Target, a response regulator from Aliiroseovarius (possibly one domain of it): MVTVVYVDDETVICDEVRDALSYLPCNAHVFDDSHDCWEFLEKCDGKVDVLIADLMMPKLNGAELIQLCLASFGGSIKYVLISGRMETGESIRRILPNLDRVMSKPIKTAEFAKIVEAAS
Binder, the starting nanobody: QVQLVESGGGLVQAGGSLRLSCAASGFTFNIQVAGWYRQAPGKEREFVAAIIWLSGSTYYADSVKGRFTISRDNAKNTVYLQMNSLKPEDTAVYYCAVYAVDRRNPRISYHYWGQGTQVTVSS

Folding the sequences together gives this model.
Amino acid sequence: MVTVVYVDDETVICDEVRDALSYLPCNAHVFDDSHDCWEFLEKCDGKVDVLIADLMMPKLNGAELIQLCLASFGGSIKYVLISGRMETGESIRRILPNLDRVMSKPIKTAEFAKIVEAAS
Amino acid sequence: QVQLVESGGGLVQAGGSLRLSCAASGFTFNIQVAGWYRQAPGKEREFVAAIIWLSGSTYYADSVKGRFTISRDNAKNTVYLQMNSLKPEDTAVYYCAVYAVDRRNPRISYHYWGQGTQVTVSS
Repeated sequence: MVTVVYVDDETVICDEVRDALSYLPCNAHVFDDSHDCWEFLEKCDGKVDVLIADLMMPKLNGAELIQLCLASFGGSIKYVLISGRMETGESIRRILPNLDRVMSKPIKTAEFAKIVEAAS
Repeated sequence: QVQLVESGGGLVQAGGSLRLSCAASGFTFNIQVAGWYRQAPGKEREFVAAIIWLSGSTYYADSVKGRFTISRDNAKNTVYLQMNSLKPEDTAVYYCAVYAVDRRNPRISYHYWGQGTQVTVSS
């Protein structure tokens, strides 16, 4: 079963995402703090299938979290970056070329289903 | 071909300091992230510190925060770990790791680990 990690500092969005992922065939872990997300990933040695991270988070932003994961766990995780503006996300793809996908908010349930299916 | 050479390990008394270095050699890459990891005998490898090469942003495990400082020298492709106020529980083999991309084709990535350097902290 696919293990999906989602992180976004907006708690309301995390609640919505947790609910949306509950309809999909995945083990979902949703965090509203990027440090909590990193601690989880460190403890499981990055043994997850997908990391979906919002770009704009305090302290450890989504691009930095993904870079830290790449350095720590290698390239086995599928990385999805979420940005409020598609142009900003695409600029980060030039610096971080191993992103599987860049998406804009709001993320629809159908998009989560595609992500889970591609990771299966 | 990327080579990582760690140095600076050794035996030190508790409360002491050591500075680890990791020199990355290879002529066709741009470092994206460099980090330090450690493994004590019978334990799993754990994260110590990392630096995002472009921005200089740094991240630390809670157990070393305030005592260890990661830094880099862009010109030398070298990452450092200044370890102060060392404790016996810091005893481990310390590994540096680098995530880098090819300078000409950034879709080609490199993820390399060093051979490790022993740090032993006695009481």

Response regulators are bacterial signalling proteins. The nanobody sits on a surface built from helices and loops of the target. Leucines L60, L68 and L70, with A71 and P97, give it nonpolar patches; E39, E42, E64 and D45 make part of it acidic; Q67, S72 and N98 offer polar partners. In the starting model, binder Y59 lies over target L60, E64 and L68, while Y99 and H111 in CDR3 work around A71. Numbering is sequential along each chain, not a standard antibody scheme.

Structures and outcomes alike are computed from modelled interfaces, not measured, so whether any of these designs really binds is unknown. Each trial mutates the running best, which at first is the starting nanobody. Try guessing the outcome as each mutation is named.

Trial 1 makes Y59S and Y99R. Together they are predicted to weaken binding greatly, so the running best stays. Y59 packed on target L60, E64 and L68 and hydrogen-bonded to E64; Y99 packed on L70 and A71 and hydrogen-bonded to N98. The variant has no reliable modelled placement. Both mutations remove an aromatic ring, a likely cost, but the pair cannot show which matters more.

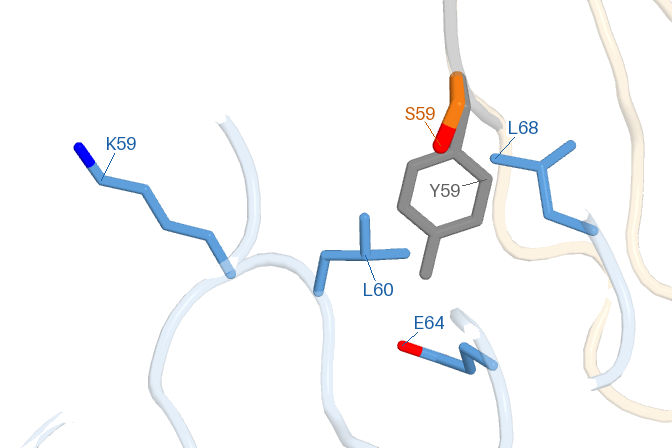
Y59S, laid onto the earlier design's pose, with target residues L60, E64 and L68; the old side chain is gray, the new one orange and the target's residues blue. In every panel, a dashed line is a polar contact in that particular model; only those that persist from model to model count as bonds in the text.

Trial 2 makes I52L and Y59K. The pair is predicted to weaken binding, plainly but less drastically, and is not kept. I52 in CDR2 packed on target Q67, and Y59 had the contacts just described. Lysine could in principle pair with acidic E64, yet the model finds no dependable arrangement. The lost ring at 59 is again a plausible cause, though I52L may contribute.

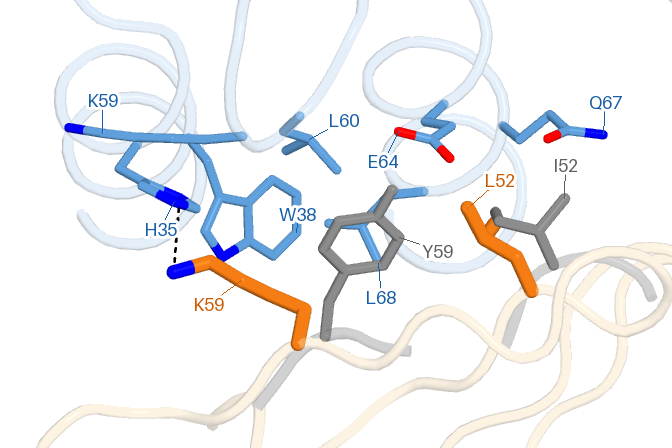
Y59K and I52L beside target residues L60, E64, Q67 and L68.

Trial 3 makes L54Y and P106T. Predicted binding is about the same, and neither mutation is carried forward. L54 had no steady contact, and Y54 only brushes target Q67 and I95. P106 grazed P97, whereas T106 packs against it. Binder Y37 also gains a hydrogen bond to the backbone of S72. The contacts don't explain why these additions bring no net gain.

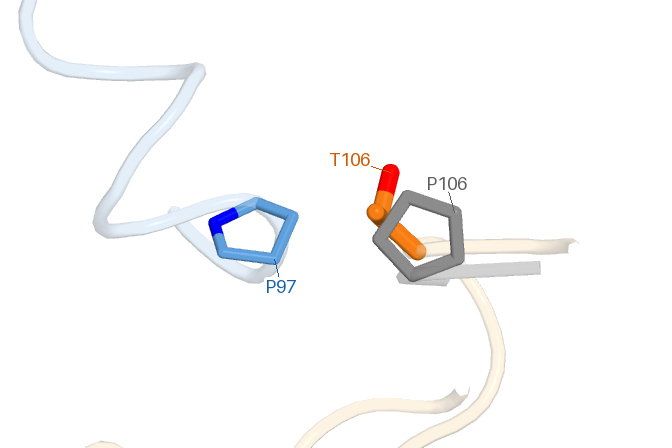
P106T beside target residue P97.

Trial 4 makes Y59D alone. It is predicted to weaken binding greatly, and the running best is unchanged. Tyrosine's packing on target L60, E64 and L68 and its hydrogen bond to E64 have no trustworthy replacement in the model. Aspartate is small and negatively charged, probably a poor substitute for a ring lying over two leucines. With no second mutation, this result belongs to position 59.

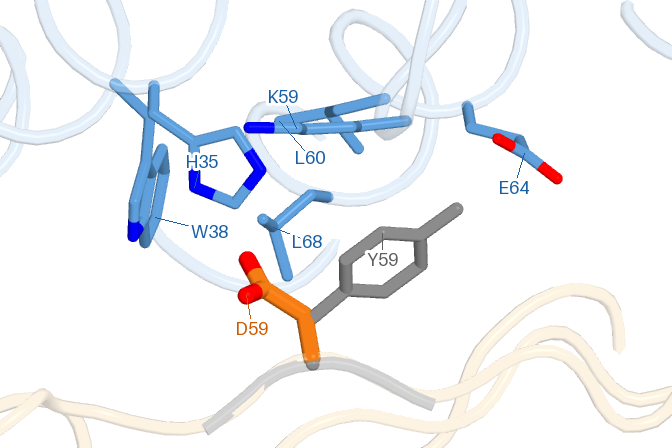
Y59D, laid onto the earlier design's pose, with target residues H35, L60, E64 and L68.

Trial 5 makes R107P and H111T. The pair is predicted to strengthen binding, a plain gain, and both mutations enter the running best. R107 only skimmed target P97 and N98; P107 packs on P97. H111 packed on A71 and its side chain hydrogen-bonded to the backbone of A71; T111 keeps the packing, but its side chain now bonds to the backbone of L70.

Elsewhere, binder V33 gains packing on L68 and Y99 on Q67, while I52 loses its packing on Q67 and S57 its hydrogen bond to E64. Binder E44 also comes near D45, a like charge. Proline's nonpolar surface probably suits P97, but the gain cannot be divided between the two mutations.

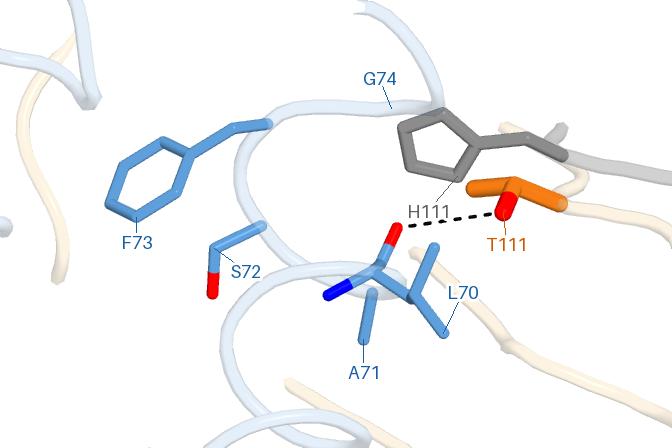
H111T beside target residues L70, A71 and S72.

Trial 6 makes A50L. It is predicted to weaken binding greatly, so alanine stays. A50, in CDR2, made only slight contact with target L68, and the leucine variant has no settled placement. More nonpolar surface might seem welcome beside a leucine, but the larger side chain probably lacks room.

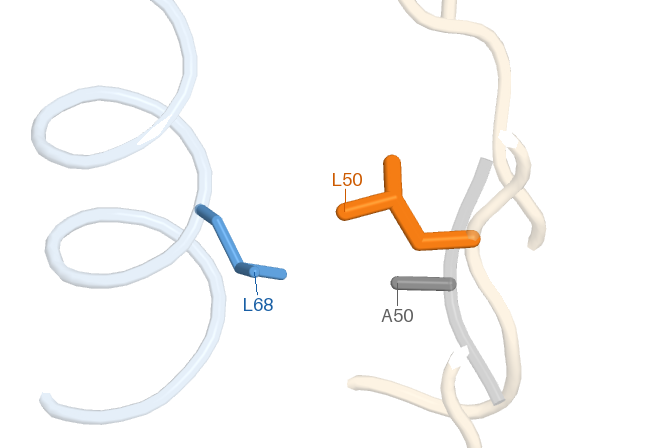
A50L beside target residue L68.

Trial 7 makes V33K and S109N. Together they are predicted to weaken binding greatly, and the running best stands. V33, in CDR1, packed on target Q67, L68 and A71; S109, in CDR3, packed on P97 and hydrogen-bonded to N98. Neither new side chain is placed with confidence. Setting lysine's charge against L68 and A71 is a likely problem, but S109N could share the blame.

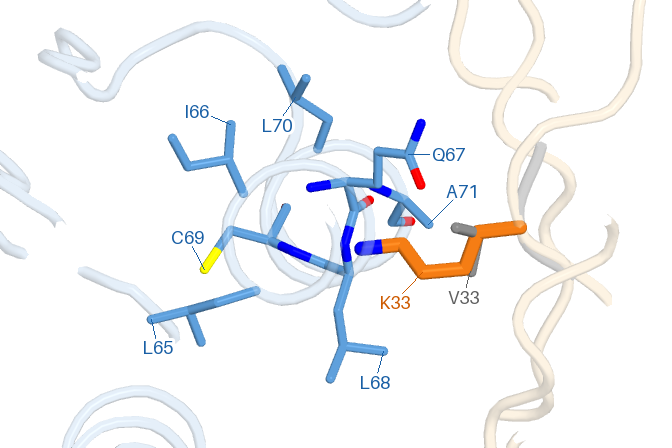
V33K, laid onto the earlier design's pose, with target residues Q67, L68 and A71.

Trial 8 makes S109G. It is predicted to strengthen binding, again a plain gain, and glycine joins the running best. Serine's packing on target P97 disappears, but G109 hydrogen-bonds to N98 through its own backbone, and binder Y99 now packs on N98 as well. Removing the side chain may give this crowded stretch more room.

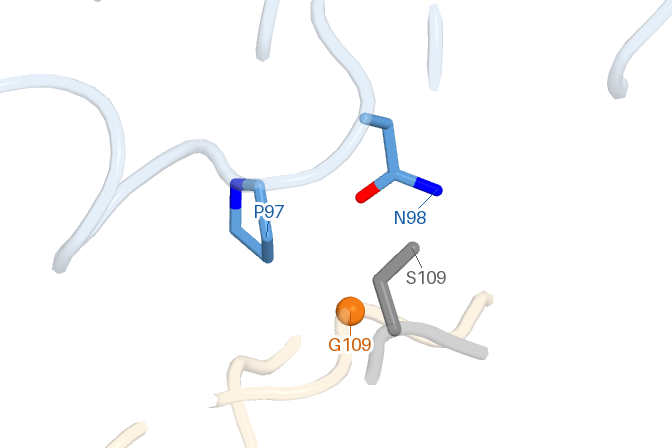
S109G beside target residues P97 and N98.

Trial 9 makes Y59D and P107D. The pair is predicted to weaken binding greatly, and neither is kept. In the current model, Y59 packs on target H35, L60 and L68, and P107 on P97. No reliable pose replaces those contacts. Two charged side chains take over from two that packed on largely nonpolar surface, a likely mismatch. Y59D did similar predicted damage alone in trial 4, so the share due to P107D is unclear.

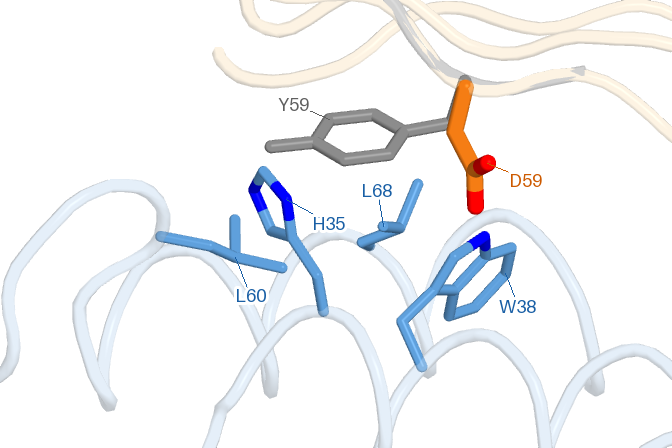
Y59D, laid onto the earlier design's pose, with target residues H35, L60 and L68.

Trial 10 makes V33Y and T111K. Predicted binding is greatly weakened, and the running best remains. V33 packed on target Q67, L68 and A71; T111 packed on A71 and its side chain hydrogen-bonded to the backbone of L70. The model gives the variant no firm position. Both mutations add bulk next to A71, which may be too much there, but their effects cannot be separated.

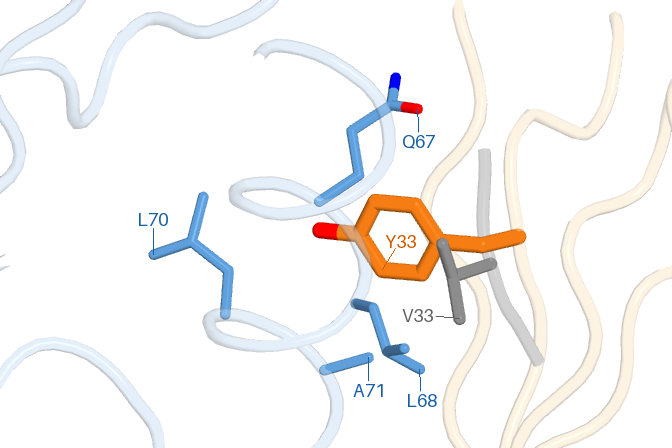
V33Y beside target residues Q67, L68, L70 and A71.

Trial 11 makes I52F. It is predicted to strengthen binding greatly, and phenylalanine is carried forward. I52 packed on target E64 alone; F52 packs on L60, E64 and Q67. Binder F47 also gains packing on L68 and a hydrogen bond from its backbone to E42, while V33 loses its packing on A71. The broader aromatic side chain probably covers more of the surface than isoleucine could.

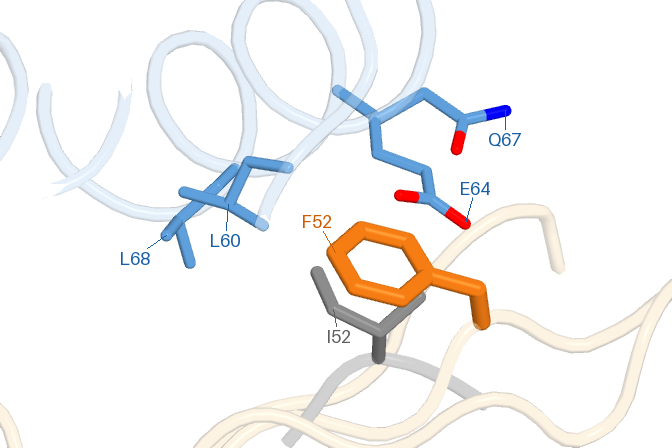
I52F beside target residues L60, E64, Q67 and L68.

Trial 12 makes Y99L. It is predicted to weaken binding greatly, so tyrosine stays. Y99 packed on target L70, A71, L96 and N98 and hydrogen-bonded to N98, and the model cannot place its replacement securely. Leucine is nonpolar but has neither ring nor hydroxyl, which likely explains the loss. Here the effect of position 99 is isolated.

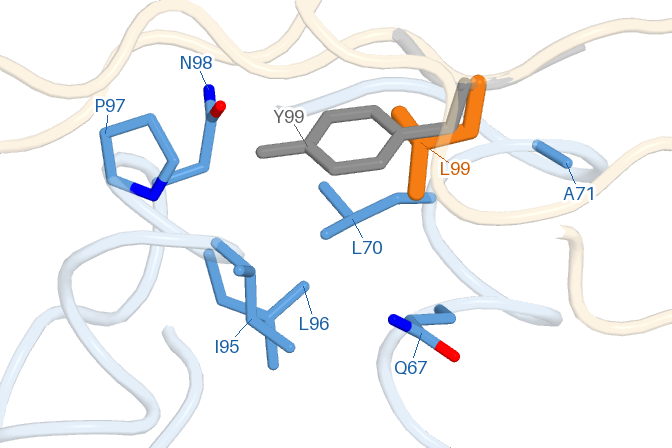
Y99L, laid onto the earlier design's pose, with target residues L70, A71, L96 and N98.

Trial 13 makes A97I and Y99V. Together they are predicted to weaken binding greatly, and the running best is retained. Binder A97 made only marginal contact with target A71, while Y99 held the broad set of contacts seen in trial 12. No convincing pose emerges. Valine also lacks the ring and hydroxyl, a probable cause, though the bulkier I97 may add to it.

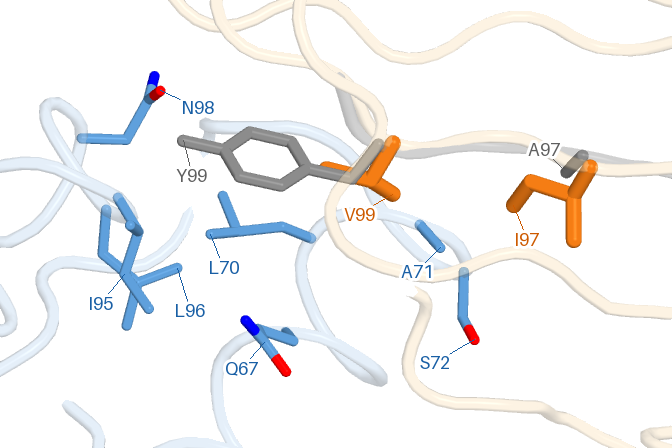
Y99V and A97I, laid onto the earlier design's pose, with target residues L70, A71, L96 and N98.

Trial 14 makes G109M. It is predicted to weaken binding greatly, and glycine is retained. G109 lay lightly against target P97 and N98, and methionine yields no dependable pose. A long side chain where there was none probably crowds the contact.

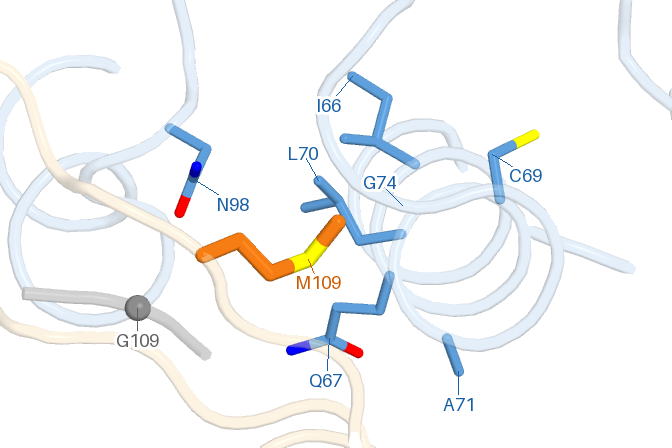
G109M, laid onto the earlier design's pose, with target residues L70, A71 and N98.

Trial 15 makes A50W and F52L. The pair is predicted to weaken binding greatly, and neither is adopted. A50 just reached target L68, while F52 packed on L60, E64 and Q67. The variant's contacts cannot be read with confidence. Tryptophan is far larger than alanine, and crowding is a reasonable suspicion, but the loss of F52's ring could matter too.

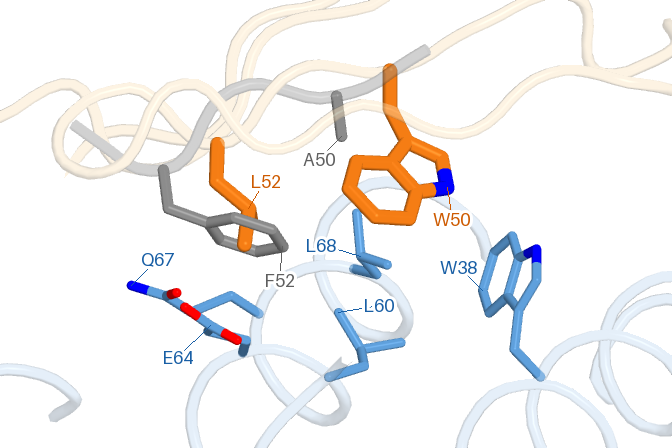
F52L and A50W beside target residues L60, E64, Q67 and L68.

Trial 16 makes G109L. It is predicted to weaken binding greatly, so G109 stays in the running best. Its light contact with target P97 and N98 gives way to an uncertain placement. Leucine is shaped differently from methionine but also adds bulk, so limited space remains the likely reason.

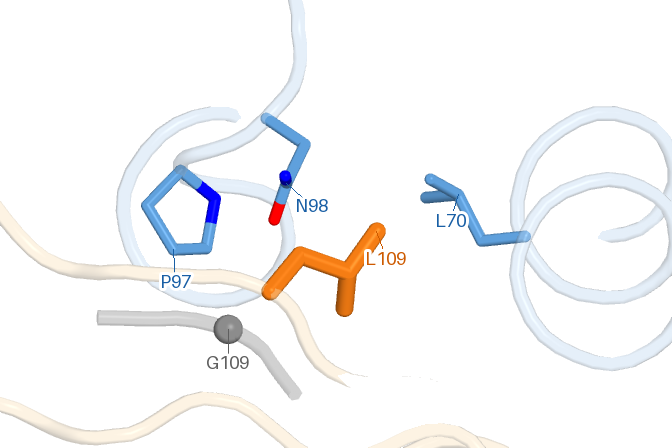
G109L, laid onto the earlier design's pose, with target residues P97 and N98.

Trial 17 makes A50V and F52R. Together they are predicted to weaken binding greatly, and the running best is unchanged. A50 touched target L68 lightly; F52 covered L60, E64 and Q67. Arginine might be expected to pair with E64, but no confident arrangement supports that. Losing the ring at 52 is a plausible cost, though A50V is not excluded.

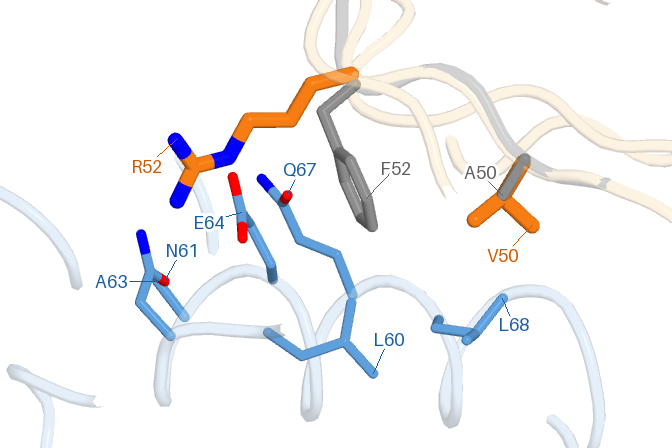
F52R and A50V, laid onto the earlier design's pose, with target residues L60, E64, Q67 and L68.

The overall best is the design from trial 11, carrying I52F, R107P, S109G and H111T, with predicted binding far stronger than the start.
Final design: QVQLVESGGGLVQAGGSLRLSCAASGFTFNIQVAGWYRQAPGKEREFVAAIFWLSGSTYYADSVKGRFTISRDNAKNTVYLQMNSLKPEDTAVYYCAVYAVDRRNPPIGYTYWGQGTQVTVSS

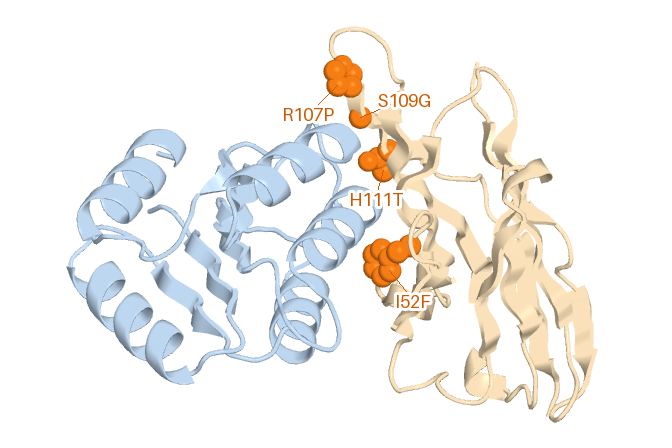
The whole final complex, with the target pale blue, the binder pale orange and the side chains that differ from the start shown as orange spheres.

What this target wants, as far as the predictions favor anything, is aromatic side chains at three binder positions. Y59 covers target L60 and L68; every replacement tried there did worse, and aspartate did so alone. Y99 packs around L70, A71, L96 and N98 and hydrogen-bonds to N98; leucine alone failed to replace it. F52 spans L60, E64 and Q67, and its gain over isoleucine is isolated, whereas leucine and arginine were tested only alongside other mutations.

Small residues are favored at two more. Position 109 does best as glycine, with methionine and leucine each predicted to be costly alone. A50 should stay small: leucine alone was harmful, and valine and tryptophan fared badly in pairs.

Other lessons are less certain. P107 against P97 and T111 near L70 and A71 were favorable together, so neither can claim the gain. V33 is best left as it is, though lysine and tyrosine were tried there only in pairs. Avoid trading the key rings for charged or small side chains, and avoid adding bulk at 50 or 109. A nearby glutamate is not enough reason to add a positive charge: neither K59 nor R52 helped, though each came with a second mutation.